The target is an NAD(P)-dependent oxidoreductase from Pseudomonadota, and the chain shown may be one domain of it. The binder is a 66-residue minibinder.

Target sequence: MAGAASGNLVLMIGGSEEVIERARPVLSVLSSRIVHCGDTGAGQLTKLSHNLLTAINTVALGEVLSASVKAGADLNVLCEVFSAGLAGSKMLDYLPKTLFTAERPANFAIDLMHKDISLCLKEFSNYSMPLGQLVMQTYNAARQKGLGGKDSTSVNELYEELVNLRLAQN

Starting binder, the first baseline: ELSEEEKEELFKEIIRRLRKYLKPLLKDSFDPDMVVLDDKALERMLDIVVDVVNGGDPDDFPEDFP

Co-folded model of the target and the binder:
């Protein structure tokens, strides 16, 4: 994943069409995709929704991969099969840069993801969000163990502890 | 009145300042390739372009970073 703006950004824009069109020449140099999400606030709503689904995927992957590897499955085979089928995701493809490494660099802290989950669940408080609420509790547990400064994918250290293994491969 | 060389340097300075403006917004995102912009951010980016085109000092930025 690129950490700098080099023409590869996806822009989620909430605002007026007039301002977007005025800015489009500049935006096009900086991005590969411009998505007008709607009026003011729609970009932030889209971002919150994206981050909640990302957090759900993160926890789901940790749960399934940890249990599967403990039961004898090969992690590389699991990732190959998942990526080829409907279980594939960019979140799965991201894990080799974080959770699967020995150092687990902190690219986006658990505390920051917890804040985004919180905001999204508040926005959706009138809807049934059982997976989102479960994931919120998983991030709460990680923070209680002092993991709040670690990368968001390190929330899955909870699952690794439950099955007494570590998904890191180098 | 601008030479091709001066236009190229102006463009490079515009991009440099815009990337500097965007950098904090990218650090607040789990996906570093995705950023949220609203009308206020777009107007600020347009102001940066105008400032550079009008000969603003590249090193004299306003102190209003996000």
């Amino acid at each position: 994943m690129a950490g700098a703006a080099s023409g590869n950004l996806v822009l989620m824009i909430g605002g007026s069409e007039e301002v977007i069109e005025r800015a489009r020449p500049v935006l096009s140099v900086l991005s590969s995709r411009i998505v007008h999400c709607g009026d003011t606030g729609a970009g932030q709503l889209t971002k919150l929704s994206h981050n909640l689904l990302t957090a759900i995927n993160t926890v789901a992957l940790g749960e399934v991969l940890s249990a599967s590897v403990k039961a004898g499955a090969d992690l590389n085979v699991l990732c190959e099969v998942f990526s080829a089928g409907l279980a594939g995701s960019k979140m799965l493809d991201y894990l080799p840069k974080t959770l699967f490494t020995a150092e687990r660099p902190a690219n986006f802290a658990i505390d920051l993801m917890h804040k985004d989950i919180s905001l999204c669940l508040k926005e959706f408080s009138n809807y049934s969000m059982p997976l989102g609420q479960l994931v919120m509790q998983t991030y709460n547990a990680a923070r209680q163990k002092g993991l709040g400064g670690k990368d968001s994918t390190s929330v899955n250290e909870l699952y690794e502890e439950l099955v007494n293994l570590r998904l890191a491969q180098n | 009145e601008l030479s091709e060389e001066e236009k190229e340097e102006l463009f490079k300075e515009i991009i440099r300042r815009l990337r500097k403006y965007l950098k904090p917004l990218l650090k607040d995102s789990f996906d570093p390739d995705m950023v949220v912009l609203d009308d206020k951010a777009l107007e600020r980016m347009l102001d940066i372009v105008v400032d550079v085109v009008n000969g603003g000092d590249p090193d004299d930025f306003p102190e209003d970073f996000p």

Every structure and binding outcome below is a computer estimate drawn from predicted interfaces; nothing has been measured at the bench.

**E63K**

Would ordering E63K give me a binder predicted to be better than the one I have now? E63 is in the binder's third helix and has no steady contact with the target. The mutation swaps a negative charge for a positive one.

Result: No, an equivalent binder is predicted, and the baseline stays as it is. K63 has no steady target contact either. Reversing a charge probably matters little where neither side chain meets the target.

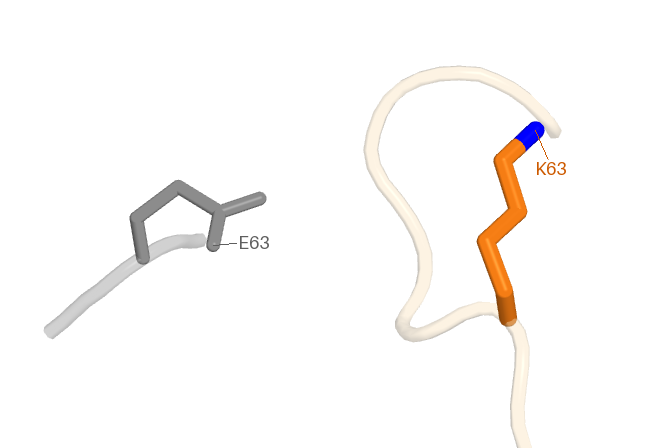
Close-up of E63K, with the old binder laid onto the new pose: the old side chain is gray and the new one orange, while target residues, blue in these views, are all too far away to be drawn. Throughout, dashed lines are the polar contacts of just the one model drawn; some don't hold up in repeat predictions, and the text doesn't count them.

**F30P**

Is F30P predicted to be a neutral change as far as binding goes? F30 is in the loop after helix 1. Its aromatic ring lies among the target's T54, M91, Y94, F108 and M113.

Result: Yes, neutral by prediction, so F30 stays in the baseline. P30 keeps F108 and M113, adds N51, and loses T54, M91 and Y94. Elsewhere, the binder's L42 lets go of the target's A23. The likely inference is that the large ring's extra contacts contribute little to the predicted binding.

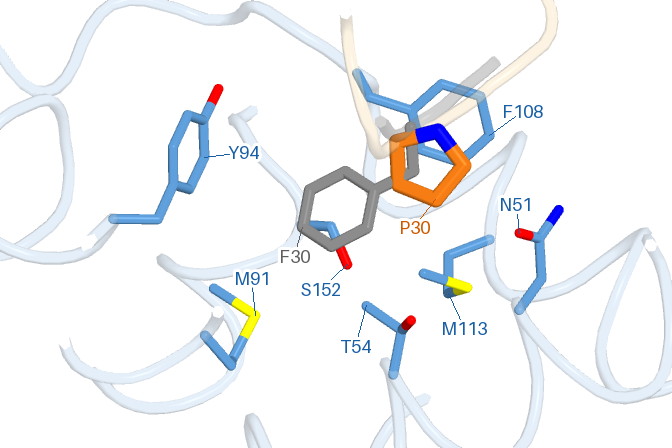
Close-up of F30P with the target's N51, T54, M91, Y94, F108, M113 and S152.

**P62L**

Is the P62L mutant predicted to bind more strongly than the baseline? P62 is in helix 3 and has no steady target contact. Leucine offers a longer, flexible, nonpolar side chain.

Result: Yes, stronger by prediction, and P62L joins the baseline. L62 now rests against the target's P25. Around it, the binder's I15 reaches L30, F65 reaches V29, and D59 forms a salt bridge with R22. In exchange, E43 gives up its own salt bridge with R22, D39 leaves V19 and L42 leaves A23. A plausible reason is the added nonpolar contact at P25, though the surrounding shifts may contribute too.

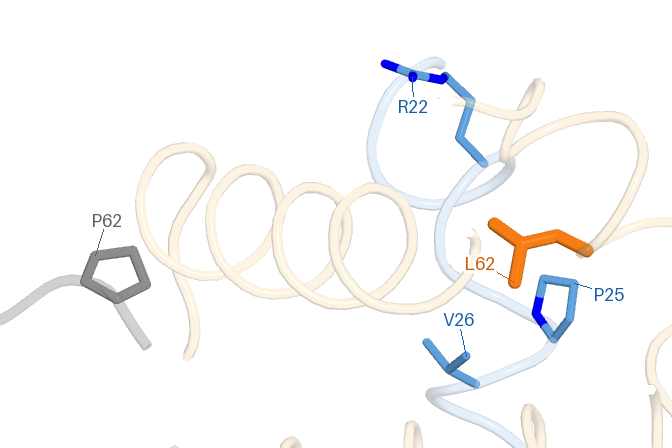
Close-up of P62L, with the old binder laid onto the new pose, showing the target's R22, P25 and V26.

**P32V/D33V/M34L/P66Y**

Is the P32V/D33V/M34L/P66Y mutant predicted to be the better binder here? P32 is in the loop before the binder's strand and only grazes the target's L9. Next to it, D33 pairs backbone to backbone with V10. M34, in the strand, sits against V10, M12 and H50. P66, at the chain's end, has no steady target contact.

Result: No, it is predicted to be far worse, and none of the four mutations is kept. The model gives no placement of this mutant that can be trusted, so there are no new contacts to read. The four changes came together, and nothing here shows which one does the damage.

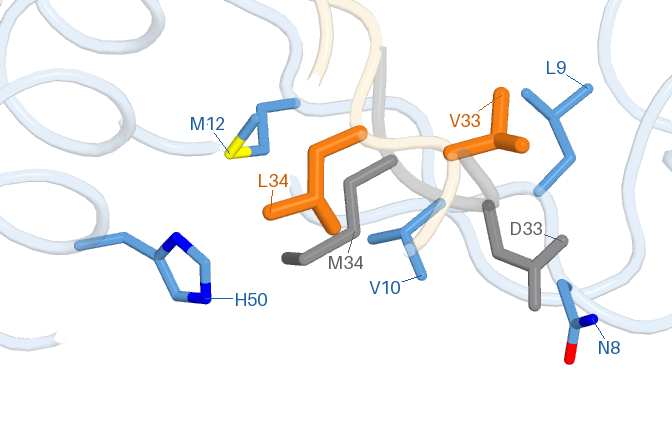
Close-up of M34L and D33V with the target's N8, L9, V10, M12 and H50.

**F65T**

Would ordering F65T give me a binder predicted to beat the current one? F65 lies near the end of the binder, where its ring rests against the target's P25, V26 and V29. Threonine is smaller and more polar.

Result: No, a worse binder is predicted, and F65 stays. T65 has no steady target contact. L62 also comes away from P25, and D59 loses its salt bridge with R22. The binder's V36 gains Q44 and D39 gains V19, but these don't rescue the prediction. The likely reason is that threonine is too small and too polar to replace the ring on this nonpolar patch.

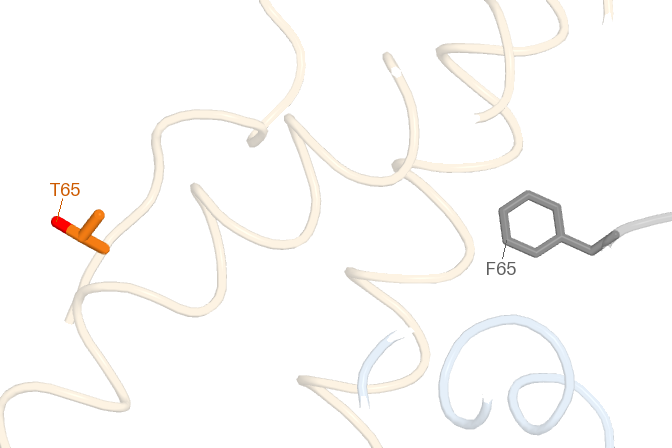
Close-up of F65T, with the old binder laid onto the new pose; no target residue is close enough to be drawn.

**L26K**

Is L26K predicted to be neutral for binding? L26 is in helix 1, where its nonpolar side chain touches the target's L9.

Result: No, it's predicted to be beneficial, and K26 enters the baseline. K26 still touches L9, and no other contact is seen to change, so the contacts alone don't explain the gain. One inference is that lysine's long nonpolar stem can keep the contact while its charged end stays in water.

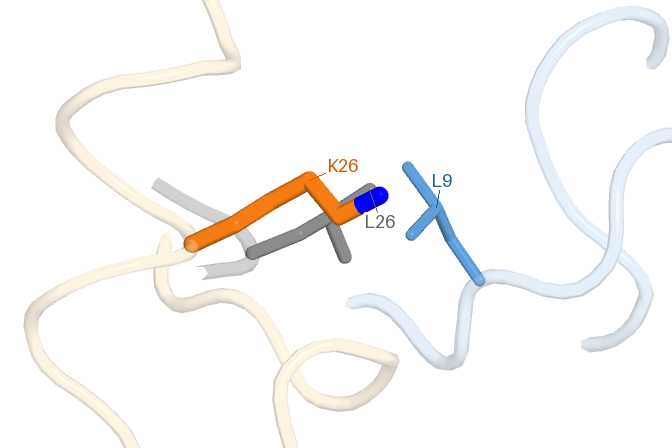
Close-up of L26K with the target's L9.

**F30M**

Is the F30M mutant predicted to be a stronger binder than the baseline? F30 is still in place, against the target's T54, M91, Y94, F108 and M113. Methionine is also nonpolar, but flexible and without a ring.

Result: No, equivalent by prediction, and the baseline keeps F30. M30 holds on to M91, Y94, F108 and M113, and trades T54 for S152. The binder's D28 also gains a salt bridge with K47. Methionine probably does much the same nonpolar job as the ring, which would fit a result this flat.

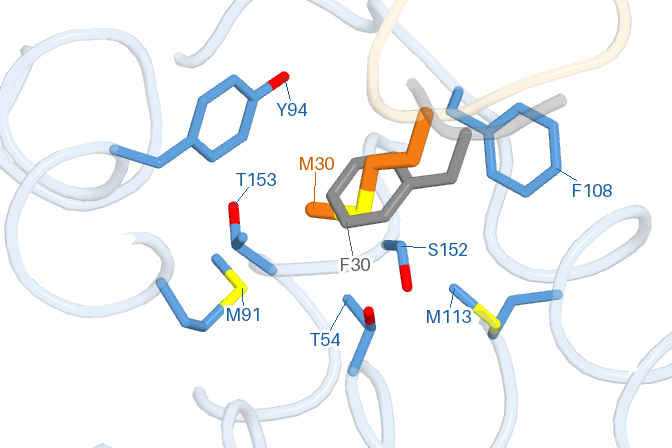
Close-up of F30M with the target's T54, M91, Y94, F108, M113, S152 and T153.

**V35P/V36L/L37Q/F65V**

Does the prediction favor the V35P/V36L/L37Q/F65V mutant as the better binder? Three of these positions are in the binder's strand. V35 pairs through its backbone with the target's V10 and M12. V36 sits against M12, G43 and K47. L37 touches L11 and pairs through its backbone with M12 and G14. The fourth, F65, covers P25, V26 and V29.

Result: No, it is predicted to be far worse, and the baseline is unchanged. Again the model offers no reliable pose, so the new contacts are unknown. Proline has no backbone N–H to give to strand pairing, which makes V35P a suspect, but the four mutations were never separated.

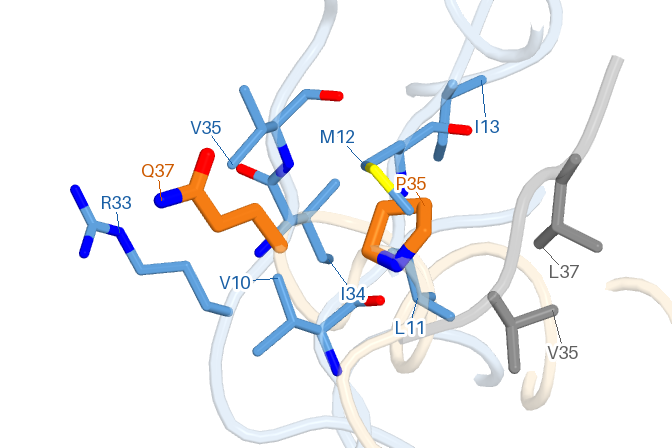
Close-up of L37Q and V35P, with the mutant laid onto the earlier design's pose, showing the target's V10, L11, M12, I13, R33, I34 and V35.

**D33L**

Would ordering D33L give me a predicted improvement on my present binder? D33 sits just before the strand and meets the target's V10 through backbone pairing.

Result: No, an equivalent binder is predicted, and D33 stays. L33 keeps the pairing with V10 and adds a side-chain contact with N8. The binder's F30 also reaches S152, and V35 reaches L9. The steady element is the backbone pairing, so the side chain here probably matters less.

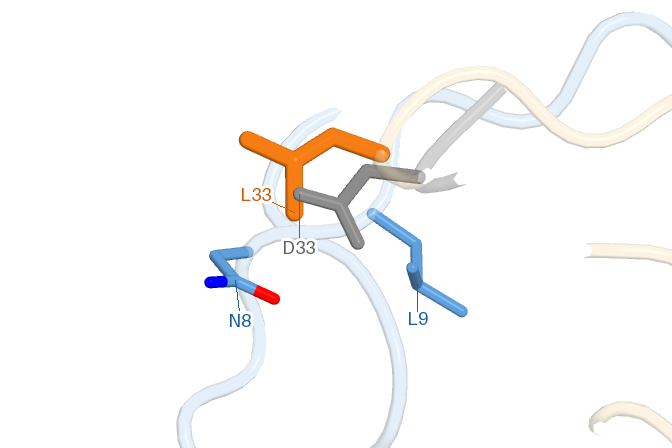
Close-up of D33L with the target's N8 and L9.

**K12A/R16K/F30G/N54G**

Is K12A/R16K/F30G/N54G predicted to leave binding unchanged? K12 and R16, both in helix 1, have no steady target contact, and neither does N54, in a loop. F30 is the exception, resting against the target's T54, M91, Y94, F108 and M113.

Result: No, it's predicted to be beneficial, and all four mutations are carried into the baseline. G30 only grazes N51 and F108. Meanwhile the binder's L22 gains L30, D31 gains H50, and the backbone of S29 hydrogen-bonds to N51; M34 loses V10. Those new contacts may help, but the mutations came as a set, so no single one can claim the gain.

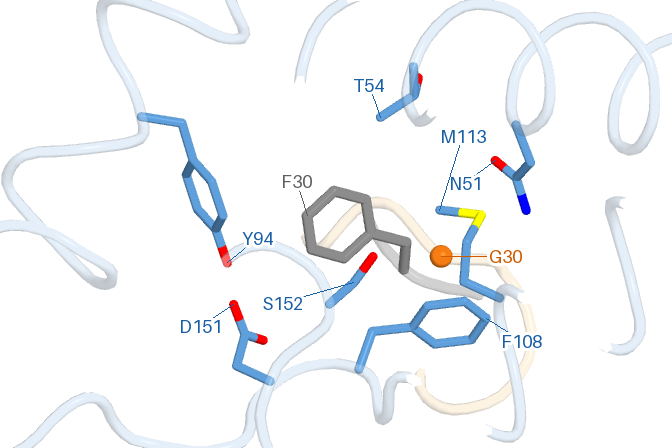
Close-up of F30G with the target's N51, T54, Y94, F108, M113, D151 and S152.

**D33E**

Is the D33E mutant a stronger binder than the baseline, by prediction? D33 still pairs through its backbone with the target's V10. Glutamate keeps the negative charge and lengthens the side chain.

Result: No, equivalent by prediction, and D33 stays. E33 keeps the pairing with V10. Farther off, the binder's F65 loses P25, V26 and V29, while F11 picks up V26 and V29 and I15 picks up V26. The kept charge and pairing fit a flat result, and the new nonpolar contacts may offset the lost ones.

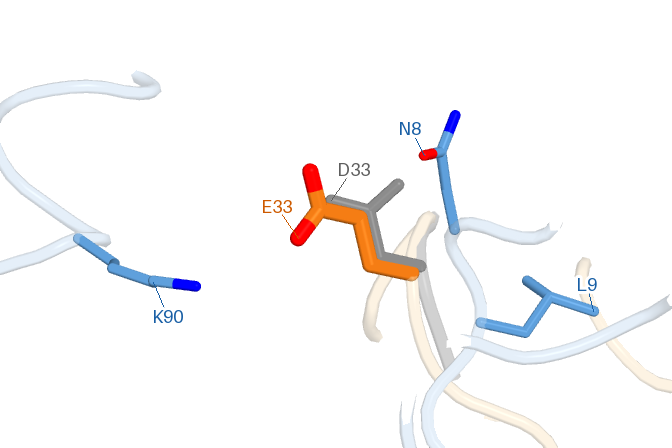
Close-up of D33E with the target's N8, L9 and K90.

**L46Q**

Is the L46Q mutant predicted to be the better binder? L46 is in helix 2, resting against the target's R22 and A23. Glutamine is of similar size but polar.

Result: No, predicted far worse, and L46 stays. The side chain of Q46 hydrogen-bonds to the backbone of R22, but its contact with A23 is gone. F65 loses P25 and V26, and E43 loses V19, while F11 gains V29 and L62 gains V26. The likely reason is that a polar group replaces a nonpolar one, and the new hydrogen bond doesn't make up for it.

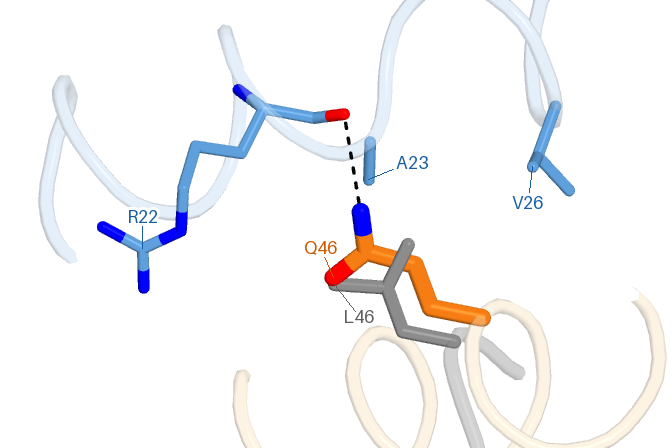
Close-up of L46Q with the target's R22, A23 and V26.

**S3T**

Would ordering S3T give me a better binder than the baseline, as far as the model can tell? S3 is in the loop at the start of the chain, with no steady target contact. Threonine adds one methyl group.

Result: No, an equivalent binder is predicted, and S3 stays. T3 has no steady target contact either. A small change away from the interface would be expected to do little.

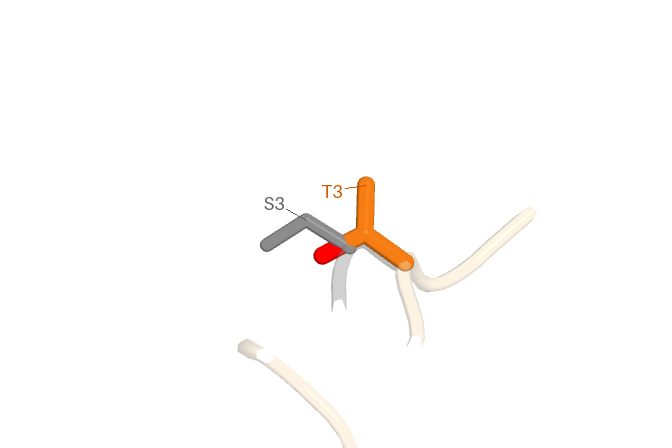
Close-up of S3T; no target residue is close enough to be drawn.

**I14V**

Is I14V expected to be neutral for binding? I14, in helix 1, just reaches the target's V26. Valine is slightly smaller and equally nonpolar.

Result: Yes, neutral by prediction, and I14 stays. V14 keeps the same light touch on V26, though the binder's E43 loses V19. Since the two side chains are so alike, a flat outcome is unsurprising.

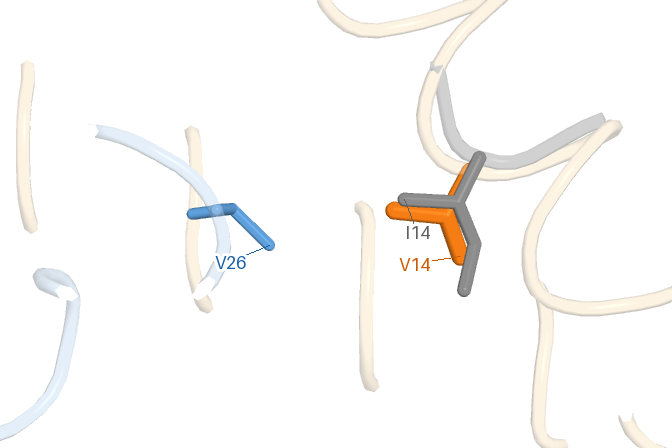
Close-up of I14V with the target's V26.

**D38E**

Is the D38E mutant predicted to bind more strongly than the baseline? D38 is at the end of the binder's strand and makes only slight contact with the target's G14.

Result: No, equivalent by prediction, and D38 stays. E38 touches G14 and G41, and its side chain hydrogen-bonds to the backbone of G41, G43 and Q44. The longer acid reaches more of the target, yet the prediction doesn't improve, and the contacts don't say why.

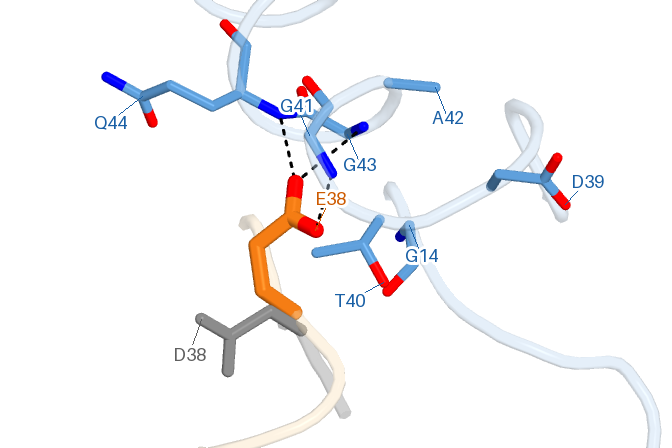
Close-up of D38E with the target's G14, D39, T40, G41, A42, G43 and Q44.

**P66F**

Is the P66F mutant predicted to be the better binder here? P66 ends the chain and only brushes the target's V29. Its neighbor F65 already covers P25, V26 and V29.

Result: No, it's predicted to be worse, and P66 stays. F66 takes over P25, V26 and V29, while F65 loses all three; F11 also gains V29. The second ring seems to displace the first instead of adding to it, which may be why nothing is gained.

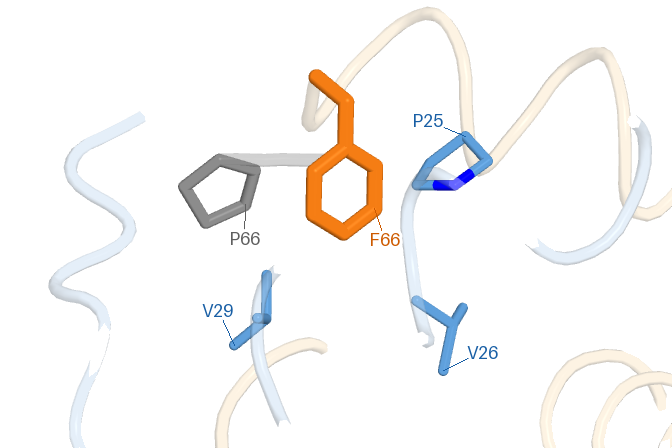
Close-up of P66F, with the old binder laid onto the new pose, showing the target's P25, V26 and V29.

**L18Q/K26E/D39E/L62H**

Would ordering L18Q/K26E/D39E/L62H give me a better binder, by prediction? L18 sits against the target's V26 and L30, K26 against L9, and L62 against P25. D39, at the start of helix 2, pairs through its backbone with G14, touches G15, and hydrogen-bonds through its side chain to T40 and the backbone of S16.

Result: No, a worse binder is predicted, and all four mutations are dropped. Q18 and H62 keep their neighbors. E26 keeps L9 and gains A4, with hydrogen bonds to the backbone of G3 and A4. E39 holds S16 but loses G14 and T40. Elsewhere, R19 gains A4 and F11 gains V29, while E43 loses V19 and F65 loses V29. More polar side chains on nonpolar patches may be part of the cause, but the set can't be untangled.

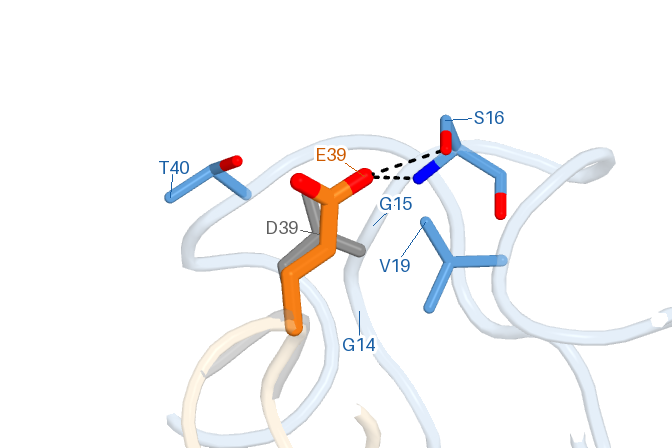
Close-up of D39E with the target's G14, G15, S16, V19 and T40.

**M34D**

Is M34D predicted to be neutral for binding? M34 is in the strand, its nonpolar side chain against the target's M12 and H50.

Result: No, it's predicted to be detrimental, and M34 stays. D34 still touches M12 and forms a salt bridge with K47, but loses H50. L22 also loses L30, D31 loses H50, and the backbone of D28 loses its hydrogen bond to K47; V36 gains Q44. The likely reason is that a charged group suits the spot beside M12 poorly, and one salt bridge doesn't compensate.

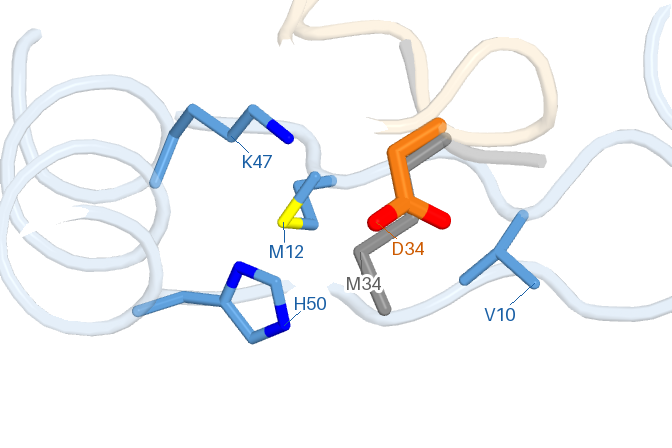
Close-up of M34D with the target's V10, M12, K47 and H50.

**What this target wants from a binder**

The overall best is the baseline carrying P62L, L26K and K12A/R16K/F30G/N54G. It is predicted to be far better than the starting design.

Final binder: ELSEEEKEELFAEIIKRLRKYLKPLKKDSGDPDMVVLDDKALERMLDIVVDVVGGGDPDDFLEDFP

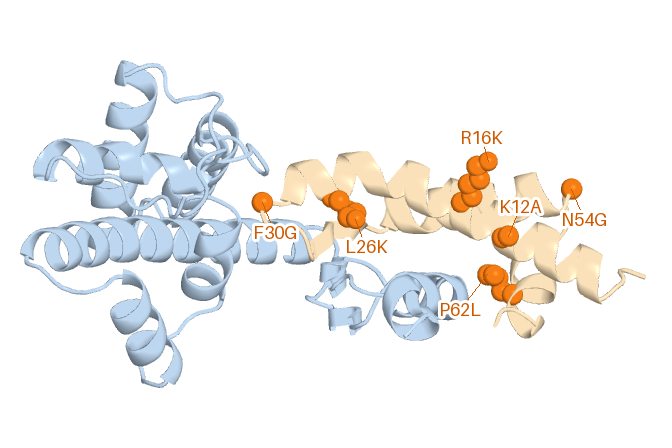
The whole final complex, with the target pale blue, the binder pale orange, and the side chains that differ from the start shown as orange spheres.

The predictions favor a nonpolar face against the target's helices. L46 should stay nonpolar beside R22 and A23, since L46Q alone is far worse. F65 should stay a large aromatic over P25, V26 and V29, since F65T alone is worse, and a second aromatic at position 66 is best avoided. That contact isn't the whole story, though: D33E loses it at no predicted cost. Leucine at 62, against P25, is favored over proline. L18 also faces this patch, but was changed only within a group.

Along the target's strand, from V10 to G14, the predictions favor keeping the backbone pairing of D33, V35 and L37. Proline at 35 is a sensible thing to avoid, though it was tried only in a failed group. M34 should stay nonpolar rather than acidic.

Position 26, beside L9, favors lysine over leucine. Position 30 is tolerant: proline and methionine match phenylalanine, and glycine arrived in an improved group that doesn't isolate its effect. Position 33 accepts leucine or glutamate when changed alone. New polar contacts are no guarantee of a gain, as L46Q, M34D and D38E all show.